# Antibody Fv substitutions against a Streptomyces DUF4287 domain-containing protein

The target, a DUF4287 domain-containing protein from Streptomyces: MTDSVKGPASYFPSIEKKYGRPVAEWKDLIRSSPLTRHGELVTWLKTEHALGHGHANALVAHTLAEDNGR

The starting Fv, with heavy (HC) and light (LC) chains each numbered sequentially: VH: EVQLQQSGPVLVKPGASVKISCKASGYTFTLYTIHWVRQSNGKSLEWIGRIYPRSDDTSYKHNFKDKASLTVDKSSSTAYMELHSLTSEDSAVYYCARESLKYWGQGTTLTVSS VL: QAVVTQESALTTSPGETVTLTCRSSTGAITEDQLVNWVQEKPDHLFTGLIAGTDNRFPGVPARFSGSLIGDKAALTITGAQTEDEAIYFCALHYDAHLVFGGGTKLTVL

Predicted starting complex, target first:
């Protein structure tokens, strides 16, 4: 379901449903990573944690935006 | 303190199966994948496979698909690798490593001798 | 299947800069391979130094740096020290698989 969806947070219900893990825990995982760049983090979640591309992208984008908006 | 503690050395005859354990502590076990790697005398490191404890999702190097079976026990924070149909070519030191490869177990020496 | 190639051995001296390289048979190494550099010290003591091209783990000395140079990944030790004598492996991600290089034995004399 990609129609009319805006921003990373629109993926969060499907992420929690598919992987059985709260978004807060995904954000903690991303923040604990030694990787710093968006592309690296997305590739890492896909390869190590078997996330789909859209879900990995949404989690990384949201986490980095949240940390930068301070 | 993150630690990966592996089971002790094993000596077995050809044809046997063995199960090597890797007990994790100092972090939330289900957050990170566990990789399994071996190092043979005179050879580099060889990746065997990995397991994601949250979902039991596994991936194997193609030549290990029938040789190795990866499982986890979440209640004891322990990953396991079972090796089947052992031959002398399987003699090596076997390691578990947490994803991103910062933390490694101490290694388990496997000797397959007739 | 990708073959990952490293120098088999390198010798350097304390205070010198040395660069170890890692090359893939499949082509140029990019950020997509999430290059890892791992150090093996005597008695099978393994630890990670760098994840993804250039990200040092906390506690790894600043003299270790990672980069991409041409088609290769590189680990540079700026001002090598005697305790840096070790075997260094690179590892590349191809989808859900890892491929290790053959390892470089660094001697510091």
């Amino acid at each position: 379901m990609t129609d009319s969806v805006k921003g990373p947070a629109s993926y969060f219900p499907s992420i929690e449903k598919k992987y059985g893990r709260p978004v807060a825990e995904w954000k903690d995982l991303i923040r604990s990573s030694p990787l710093t760049r968006h592309g690296e983090l997305v590739t890492w979640l896909k390869t190590e944690h078997a996330l789909g591309h859209g879900h990995a992208n949404a989690l990384v984008a949201h986490t980095l935006a949240e940390d930068n908006g301070r | 303190e993150v630690q990966l503690q592996q089971s002790g050395p094993v000596l077995v005859k050809p044809g046997a199966s063995v199960k090597i354990s890797c007990k994790a502590s100092g972090y939330t076990f289900t957050l990170y994948t566990i990789h399994w790697v071996r190092q043979s005398n005179g050879k580099s490191l060889e990746w065997i496979g990995r397991i994601y404890p949250r979902s039991d999702d596994t991936s194997y190097k193609h030549n290990f698909k029938d040789k190795a079976s990866l499982t986890v026990d979440k209640s004891s924070s322990t990953a396991y690798m079972e090796l089947h149909s052992l031959t002398s070519e399987d003699s090596a030191v076997y390691y578990c490593a947490r994803e991103s490869l910062k933390y490694w177990g101490q290694g388990t020496t496997l000797t397959v001798s007739s | 299947q990708a073959v990952v190639t490293q120098e088999s051995a390198l010798t350097t001296s304390p205070g010198e800069t040395v660069t170890l390289t890692c090359r893939s048979s499949t082509g140029a190494i990019t950020e997509d391979q999430l290059v890892n550099w791992v150090q093996e010290k005597p008695d099978h003591l393994f630890t990670g130094l760098i994840a993804g091209t250039d990200n040092r783990f906390p506690g790894v000395p600043a003299r270790f740096s990672g980069s991409l140079i041409g088609d290769k990944a590189a680990l540079t030790i700026t001002g090598a020290q005697t305790e840096d004598e070790a075997i260094y492996f690179c590892a590349l991600h191809y989808d859900a698989h890892l491929v290790f290089g053959g390892g470089t034995k660094l001697t510091v004399l």

All structures here are modeled, and every statement about binding is a prediction drawn from them, not a measurement.

## Step 1: HC Glu99His

HC Glu99, in CDR-H3, hydrogen bonds to target Trp44 and His49 and lies against Glu48, a like charge. Judged against the starting design, the His variant's predicted hold on the target is looser, so the start remains the parent.

No reliable pose emerges. Removing a charge conflict looks attractive, but the carboxylate's hydrogen bonds probably matter more.

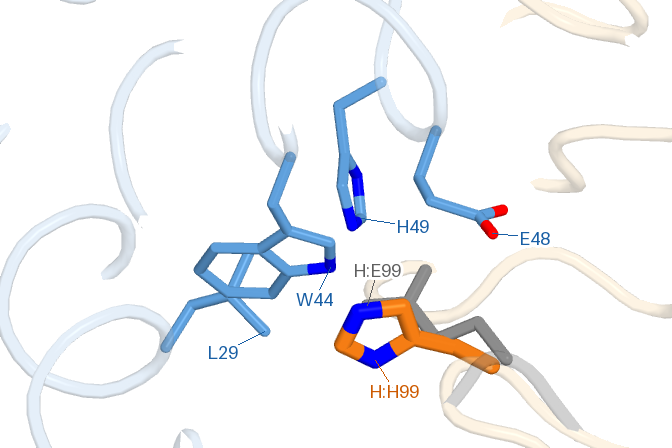
HC Glu99His overlaid on the parent's pose near target Trp44, Glu48 and His49, with the old side chain gray, the new one orange and target residues blue. Each close-up shows one of several predicted models, with close polar atoms joined by dashes; the discussion ignores those that don't recur across predictions.

## Step 2: HC Tyr32His

HC Tyr32, in CDR-H1, rests against target Leu29 and hydrogen bonds to Ser32. Carrying His here, the binder improves in predicted binding and becomes the parent.

His32 only grazes target Leu29, Ser32 and His49, so the contacts don't explain the gain. A smaller polar ring may simply fit more easily.

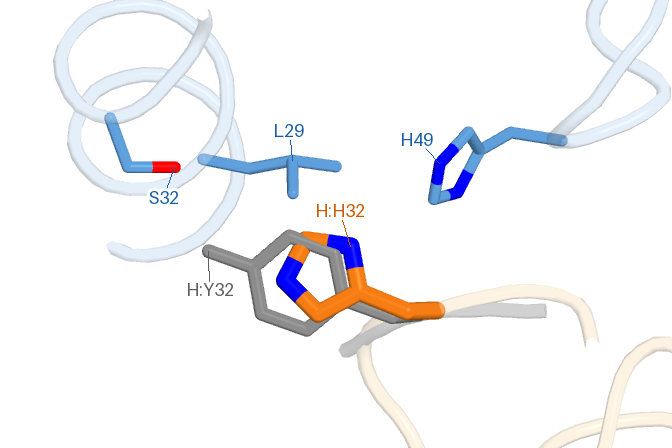
HC Tyr32His beside target Leu29, Ser32 and His49.

## Step 3: HC Thr33Tyr

Next along the loop, HC Thr33 hydrogen bonds to the backbone of target Glu48. With Tyr, the binder is expected to attach much less firmly, and Thr stays.

The model finds no dependable placement. Both residues carry a hydroxyl, but Tyr holds it much farther out, on a ring that probably lacks room here.

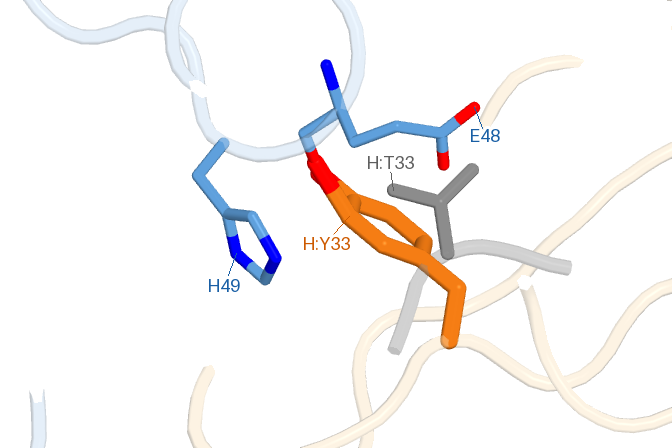
HC Thr33Tyr beside target Glu48 and His49.

## Step 4: HC Ser100Thr

In the current parent, HC Ser100 of CDR-H3 just brushes target Trp44. The Thr variant's predicted hold is firmer, making it the new parent.

Thr100 settles against target Pro34, and its extra methyl plausibly supplies useful nonpolar contact. Elsewhere, HC Asp57 reaches target Ala50, and LC Glu31 gains contact with Arg37 and a backbone hydrogen bond to Thr43. HC Thr30 loses its bond to target Arg21, as does LC Asn55 to Glu40 and the Thr36 backbone.

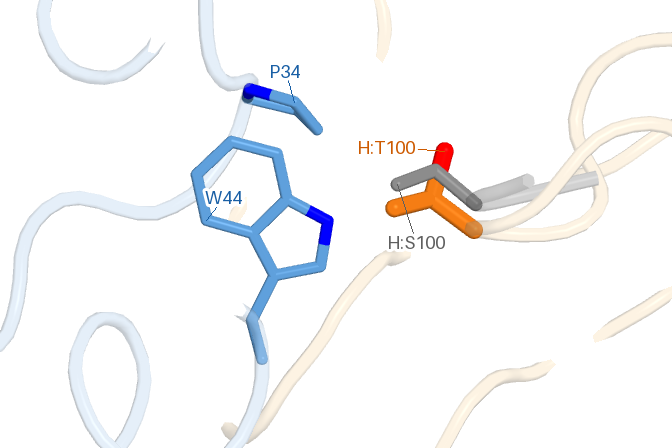
HC Ser100Thr beside target Pro34 and Trp44.

## Step 5: LC Asn55Leu

LC Asn55, in CDR-L2, lies along target Pro34 and Leu35 and hydrogen bonds to Thr36. Carrying Leu, the binder is badly impaired in predicted binding, so the parent stands.

The Fv docks differently, with Leu55 against target Lys46 and Thr47. Leu is close to Asn in size but has no polar group, which suggests that hydrogen bonding to this target loop helps set the orientation.

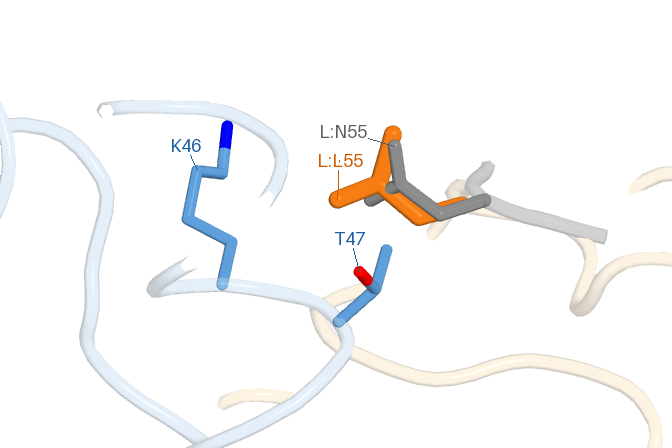
LC Asn55Leu near target Lys46 and Thr47, with the parent overlaid on the variant's pose.

## Step 6: LC Asp32Asn

LC Asp32, in CDR-L1, makes only glancing contact with target Thr43. With Asn, the binder is predicted to attach less firmly, and Asp is kept.

Asn32 forms a backbone hydrogen bond to target Thr43 while neighboring LC Glu31 loses its own, and LC Asn55 regains its bond to target Glu40. That exchange offers no clear reason for the decline.

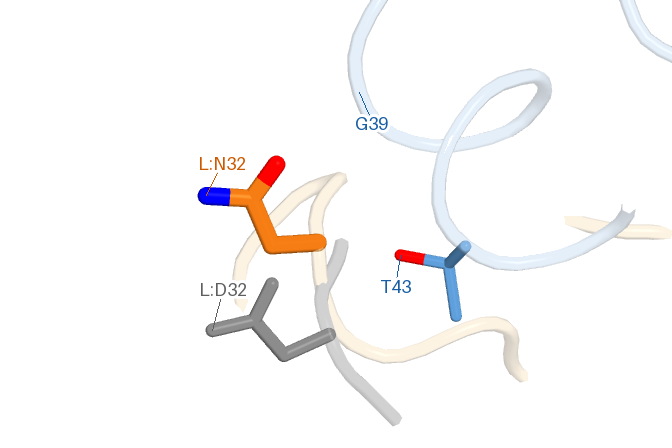
LC Asp32Asn beside target Gly39 and Thr43.

## Step 7: HC Asp57Asn

HC Asp57, in CDR-H2, sits against target Ala50. Judged against the parent, the Asn variant's predicted hold is neither firmer nor looser, and the substitution is not carried forward.

Asn57 touches Ala50 only faintly. Alanine offers no charge to pair with, so acid and amide are probably interchangeable here.

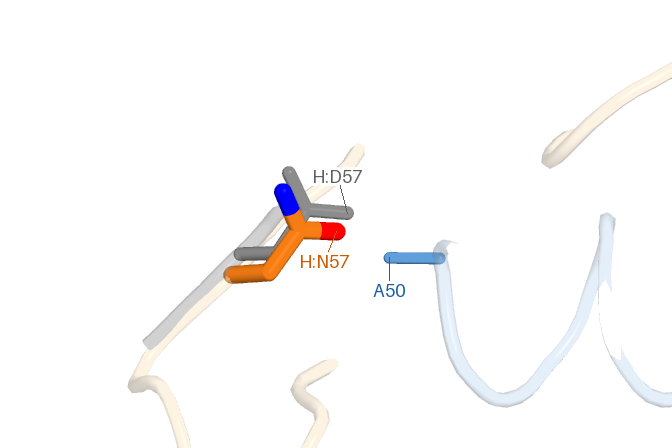
HC Asp57Asn beside target Ala50.

## Step 8: LC Thr53Ser

LC Thr53, in CDR-L2, contacts target Arg37 and hydrogen bonds to Glu40 through both backbone and side chain. Carrying Ser, the binder is essentially unchanged in predicted binding, so the parent keeps Thr.

Ser53 preserves the bonds to Glu40 and hydrogen bonds to Arg37 too. LC Asn55 also bonds to target Glu40, though LC Asp54 edges toward that like charge and LC Glu31 leaves Arg37. The hydroxyl appears to be the useful part, with the methyl optional.

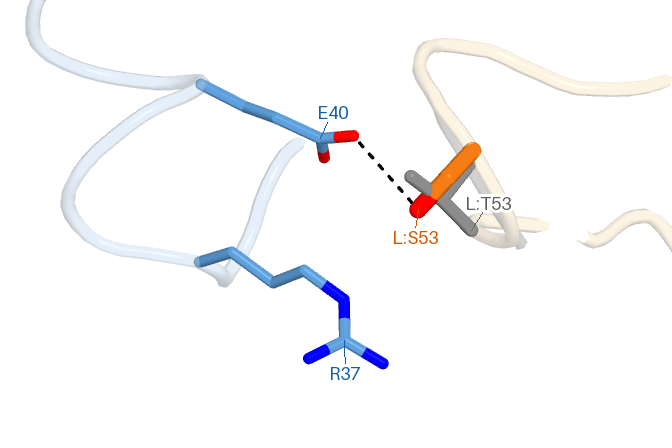
LC Thr53Ser beside target Arg37 and Glu40.

## Step 9: LC Gly52Arg

LC Gly52, also in CDR-L2, lightly touches target Leu35 and Glu40. With Arg, the binder is expected to attach far less firmly, and Gly stays.

No convincing complex forms. Arg might in principle pair with Glu40, but there is probably no space for it, or the loop needs a backbone shape that favors glycine.

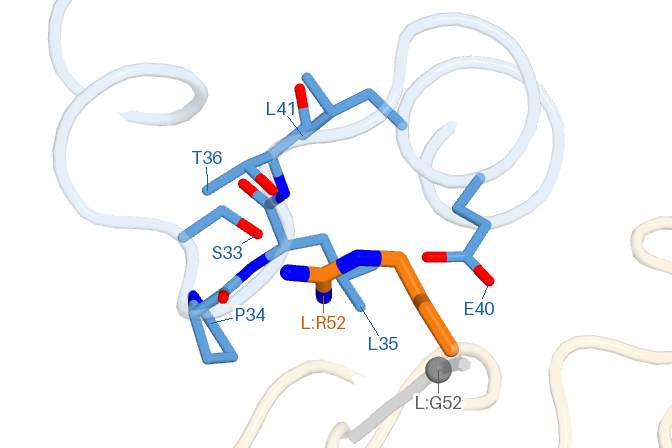
LC Gly52Arg overlaid on the parent's pose near target Pro34, Leu35, Thr36 and Glu40.

## Step 10: LC Thr53Asn

This step returns to LC Thr53, which touches target Arg37 and bonds to Glu40. The Asn variant's predicted hold is much looser than the parent's, so it is dropped.

Asn53 hydrogen bonds to Arg37 and keeps the backbone bond to Glu40, but the side-chain bond to Glu40 is gone. LC Glu31 also comes away from target Arg37, Gly39 and Glu40. Since Ser is tolerated, the site seems to want a short hydroxyl, whose geometry the longer amide cannot copy.

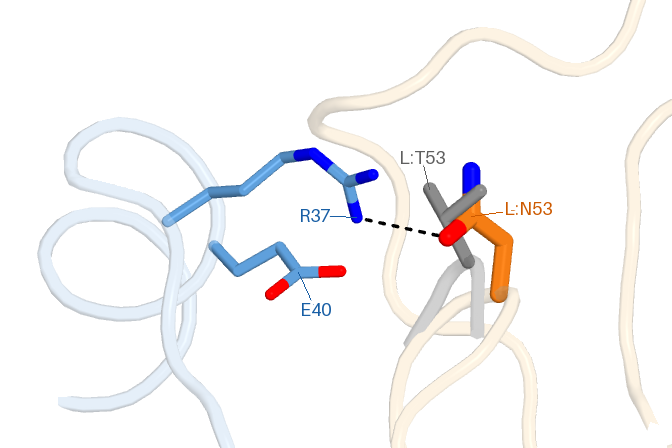
LC Thr53Asn beside target Arg37 and Glu40.

## Step 11: LC Asp54Leu

LC Asp54, in CDR-L2, forms a salt bridge with target Arg37. Carrying Leu, the binder is severely impaired in predicted binding, and Asp is retained.

The variant has no trustworthy pose. Leu leaves the arginine without its counter-charge, so the salt bridge is likely an important anchor.

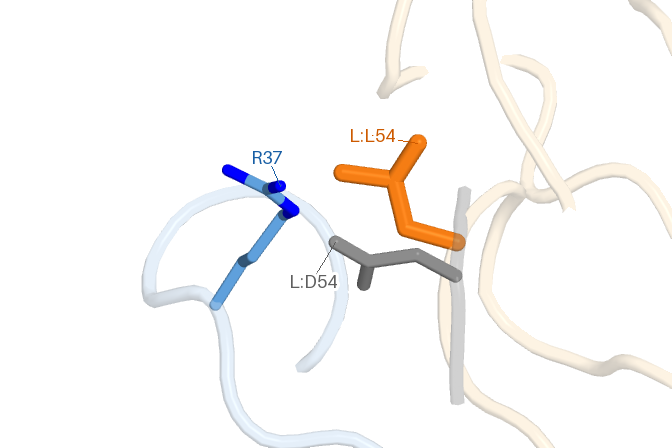
LC Asp54Leu overlaid on the parent's pose near target Arg37.

## Step 12: LC Leu34Ile

LC Leu34, in CDR-L1, nestles among target Leu35, Glu40, Thr43 and Trp44. With Ile, the binder is predicted to attach less firmly, so Leu stays.

Ile34 keeps the other contacts but misses Glu40. LC Glu31 trades target Gly39, Glu40 and Thr43 for a salt bridge with Arg37, while LC Asp32 bonds to Thr43 and LC Asn55 to Glu40. Ile branches nearer the backbone and probably fills this patch less well, which the new polar contacts fail to offset.

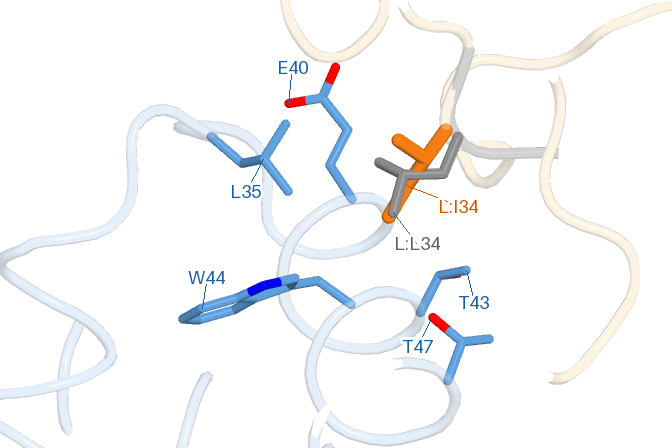
LC Leu34Ile beside target Leu35, Glu40, Thr43 and Trp44.

## Step 13: HC Glu99Arg

HC Glu99 still hydrogen bonds to target Trp44 and His49, close to the negative Glu48. Judged against the parent, the Arg variant's predicted hold is far looser, and Glu remains.

As with His, the model cannot settle on a pose. Arg would complement the charge of Glu48, but it is bulky and cannot accept a hydrogen bond from the tryptophan NH. Both results suggest that a compact acceptor matters more than charge matching.

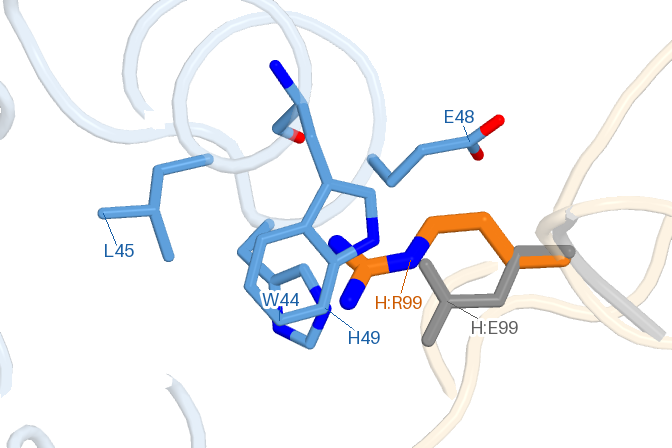
HC Glu99Arg overlaid on the parent's pose near target Trp44, Glu48 and His49.

## Step 14: HC Thr100Ala

HC Thr100 rests against target Pro34. Carrying Ala, the binder is impaired in predicted binding, so the parent keeps Thr.

Ala100 scarcely reaches Pro34. HC Arg50 gains a bond to the target Thr47 backbone and LC Asn55 recovers its earlier bonds, but the contacts that HC Asp57 and LC Glu31 acquired in step 4 disappear. With Ser and Ala both behind Thr, the fuller side chain seems to be what helps.

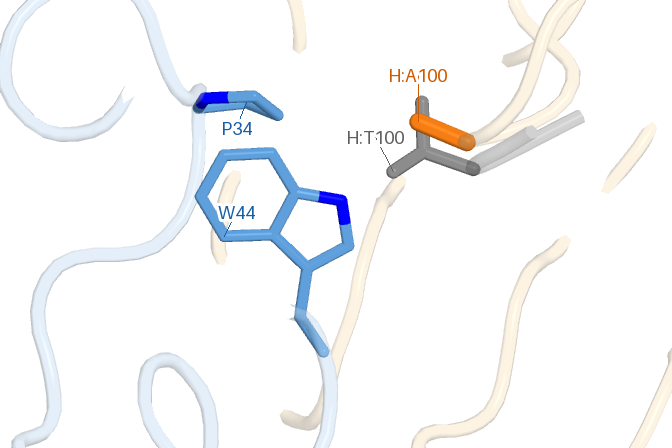
HC Thr100Ala beside target Pro34 and Trp44.

## Step 15: LC Leu34Ala

LC Leu34 again starts in contact with target Leu35, Glu40, Thr43 and Trp44. With Ala, the binder is expected to attach much less firmly, and the substitution is discarded.

No reliable docking results. Ala presumably leaves a gap over a largely nonpolar surface. Together with the milder loss from Ile, this suggests that both volume and shape count.

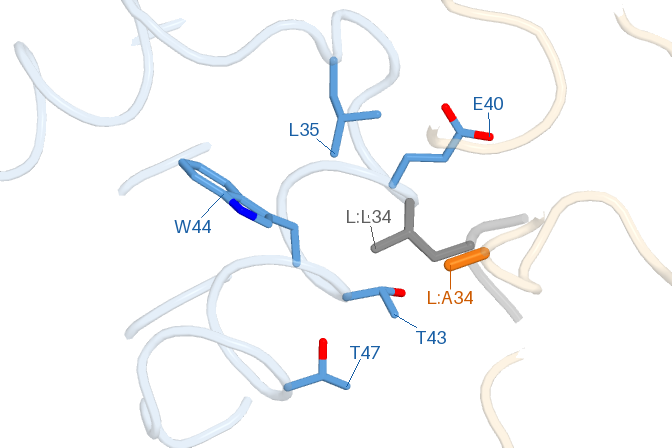
LC Leu34Ala overlaid on the parent's pose near target Leu35, Glu40, Thr43 and Trp44.

## Step 16: LC Asn55Phe

LC Asn55 lies against target Pro34 and Leu35, bonded to Thr36. The Phe variant's predicted hold is far looser than the parent's, so Asn stays.

The pose becomes uncertain. Aromatic rings often stack well on proline, but Phe, like Leu, cannot make the amide's hydrogen bonds. That shared deficit is the likeliest cause, perhaps compounded by bulk.

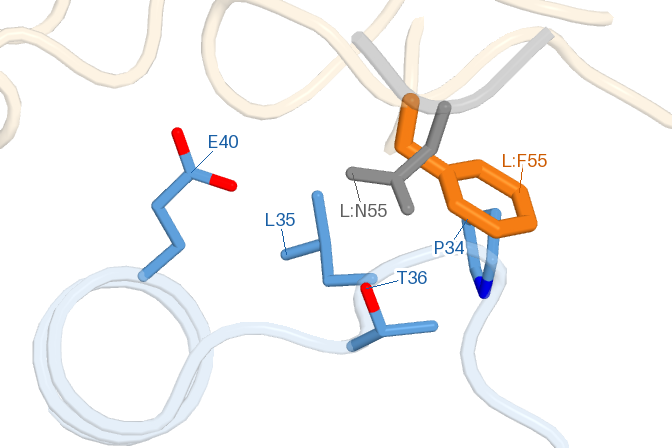
LC Asn55Phe overlaid on the parent's pose near target Pro34, Leu35, Thr36 and Glu40.

## Step 17: HC Tyr52Ser

HC Tyr52, in CDR-H2, lies against target His49 and hydrogen bonds to it. Carrying Ser, the binder improves in predicted binding and becomes the parent.

Ser52 makes no lasting target contact. However, HC Leu31 now meets target Asp28 and Leu29, and HC Thr30 regains its backbone bond to Arg21. HC Thr33 loses its packing and backbone-directed bond with target Glu48, and HC Asp57 leaves Ala50. Removing the ring may let CDR-H1 seat better against the target helix.

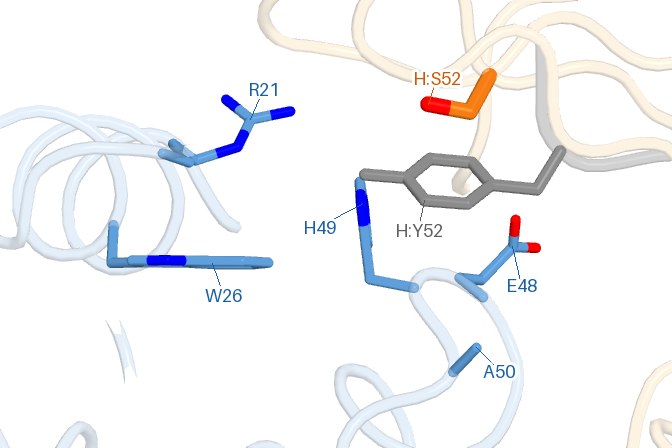
HC Tyr52Ser near target Arg21, Glu48, His49 and Ala50.

## Step 18: HC Arg50Glu

HC Arg50, in CDR-H2, lies against target Glu48 and forms a salt bridge with it. With Glu, the binder is predicted to attach far less firmly, so Arg is kept.

The model yields no credible pose. The reversal probably turns attraction into repulsion, at a target acid that already has HC Glu99 nearby.

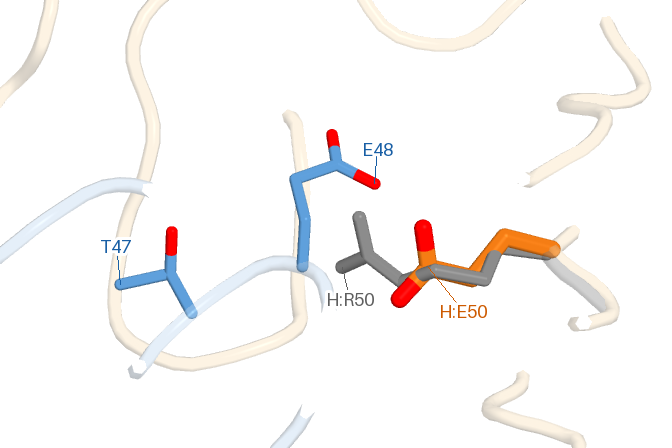
HC Arg50Glu overlaid on the parent's pose near target Thr47 and Glu48.

## The final design and what the target wants

The best design overall carries HC Tyr32His, Tyr52Ser and Ser100Thr: VH: EVQLQQSGPVLVKPGASVKISCKASGYTFTLHTIHWVRQSNGKSLEWIGRISPRSDDTSYKHNFKDKASLTVDKSSSTAYMELHSLTSEDSAVYYCARETLKYWGQGTTLTVSS VL: QAVVTQESALTTSPGETVTLTCRSSTGAITEDQLVNWVQEKPDHLFTGLIAGTDNRFPGVPARFSGSLIGDKAALTITGAQTEDEAIYFCALHYDAHLVFGGGTKLTVL

Its predicted binding is far better than the start's, and its interface is modeled with confidence.

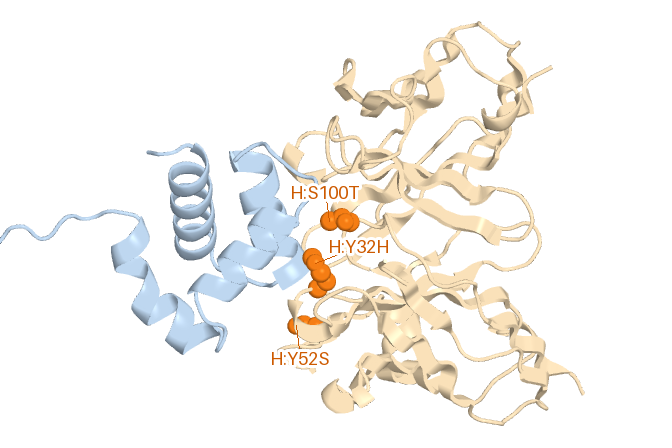
The final complex, with the target pale blue, the binder pale orange and side chains that differ from the start as orange spheres.

The predictions favor a polar network around target Glu48, with a positive partner at HC Arg50 and hydrogen bonds from HC Thr33, HC His35 and LC His93. Beside it, target Trp44 and His49 are best served by the carboxylate of HC Glu99. Around target Thr36, Arg37 and Glu40, the models favor an amide at LC 55, an acid at LC 54 and a short hydroxyl at LC 53, with Gly at LC 52 and Asp at LC 32.

Nonpolar contacts appear to need a close fit: LC Leu34 against target Thr43 and Trp44, and HC Thr100 against Pro34 and Trp44. Residues smaller than Tyr are favored at HC 32 and 52. In the final model, HC His32 bonds to target Ser32, HC Leu31 covers Asp28 and Leu29, and HC Arg54 pairs with Glu25.

The predictions argue against bulk at HC 33 or LC 52, hydrophobic replacements at LC 54 and 55, and trimming LC 34 or HC 100 to Ala. They also disfavor an acid at HC 50 and trading the hydrogen bonds of HC Glu99 for an apparently better charge match.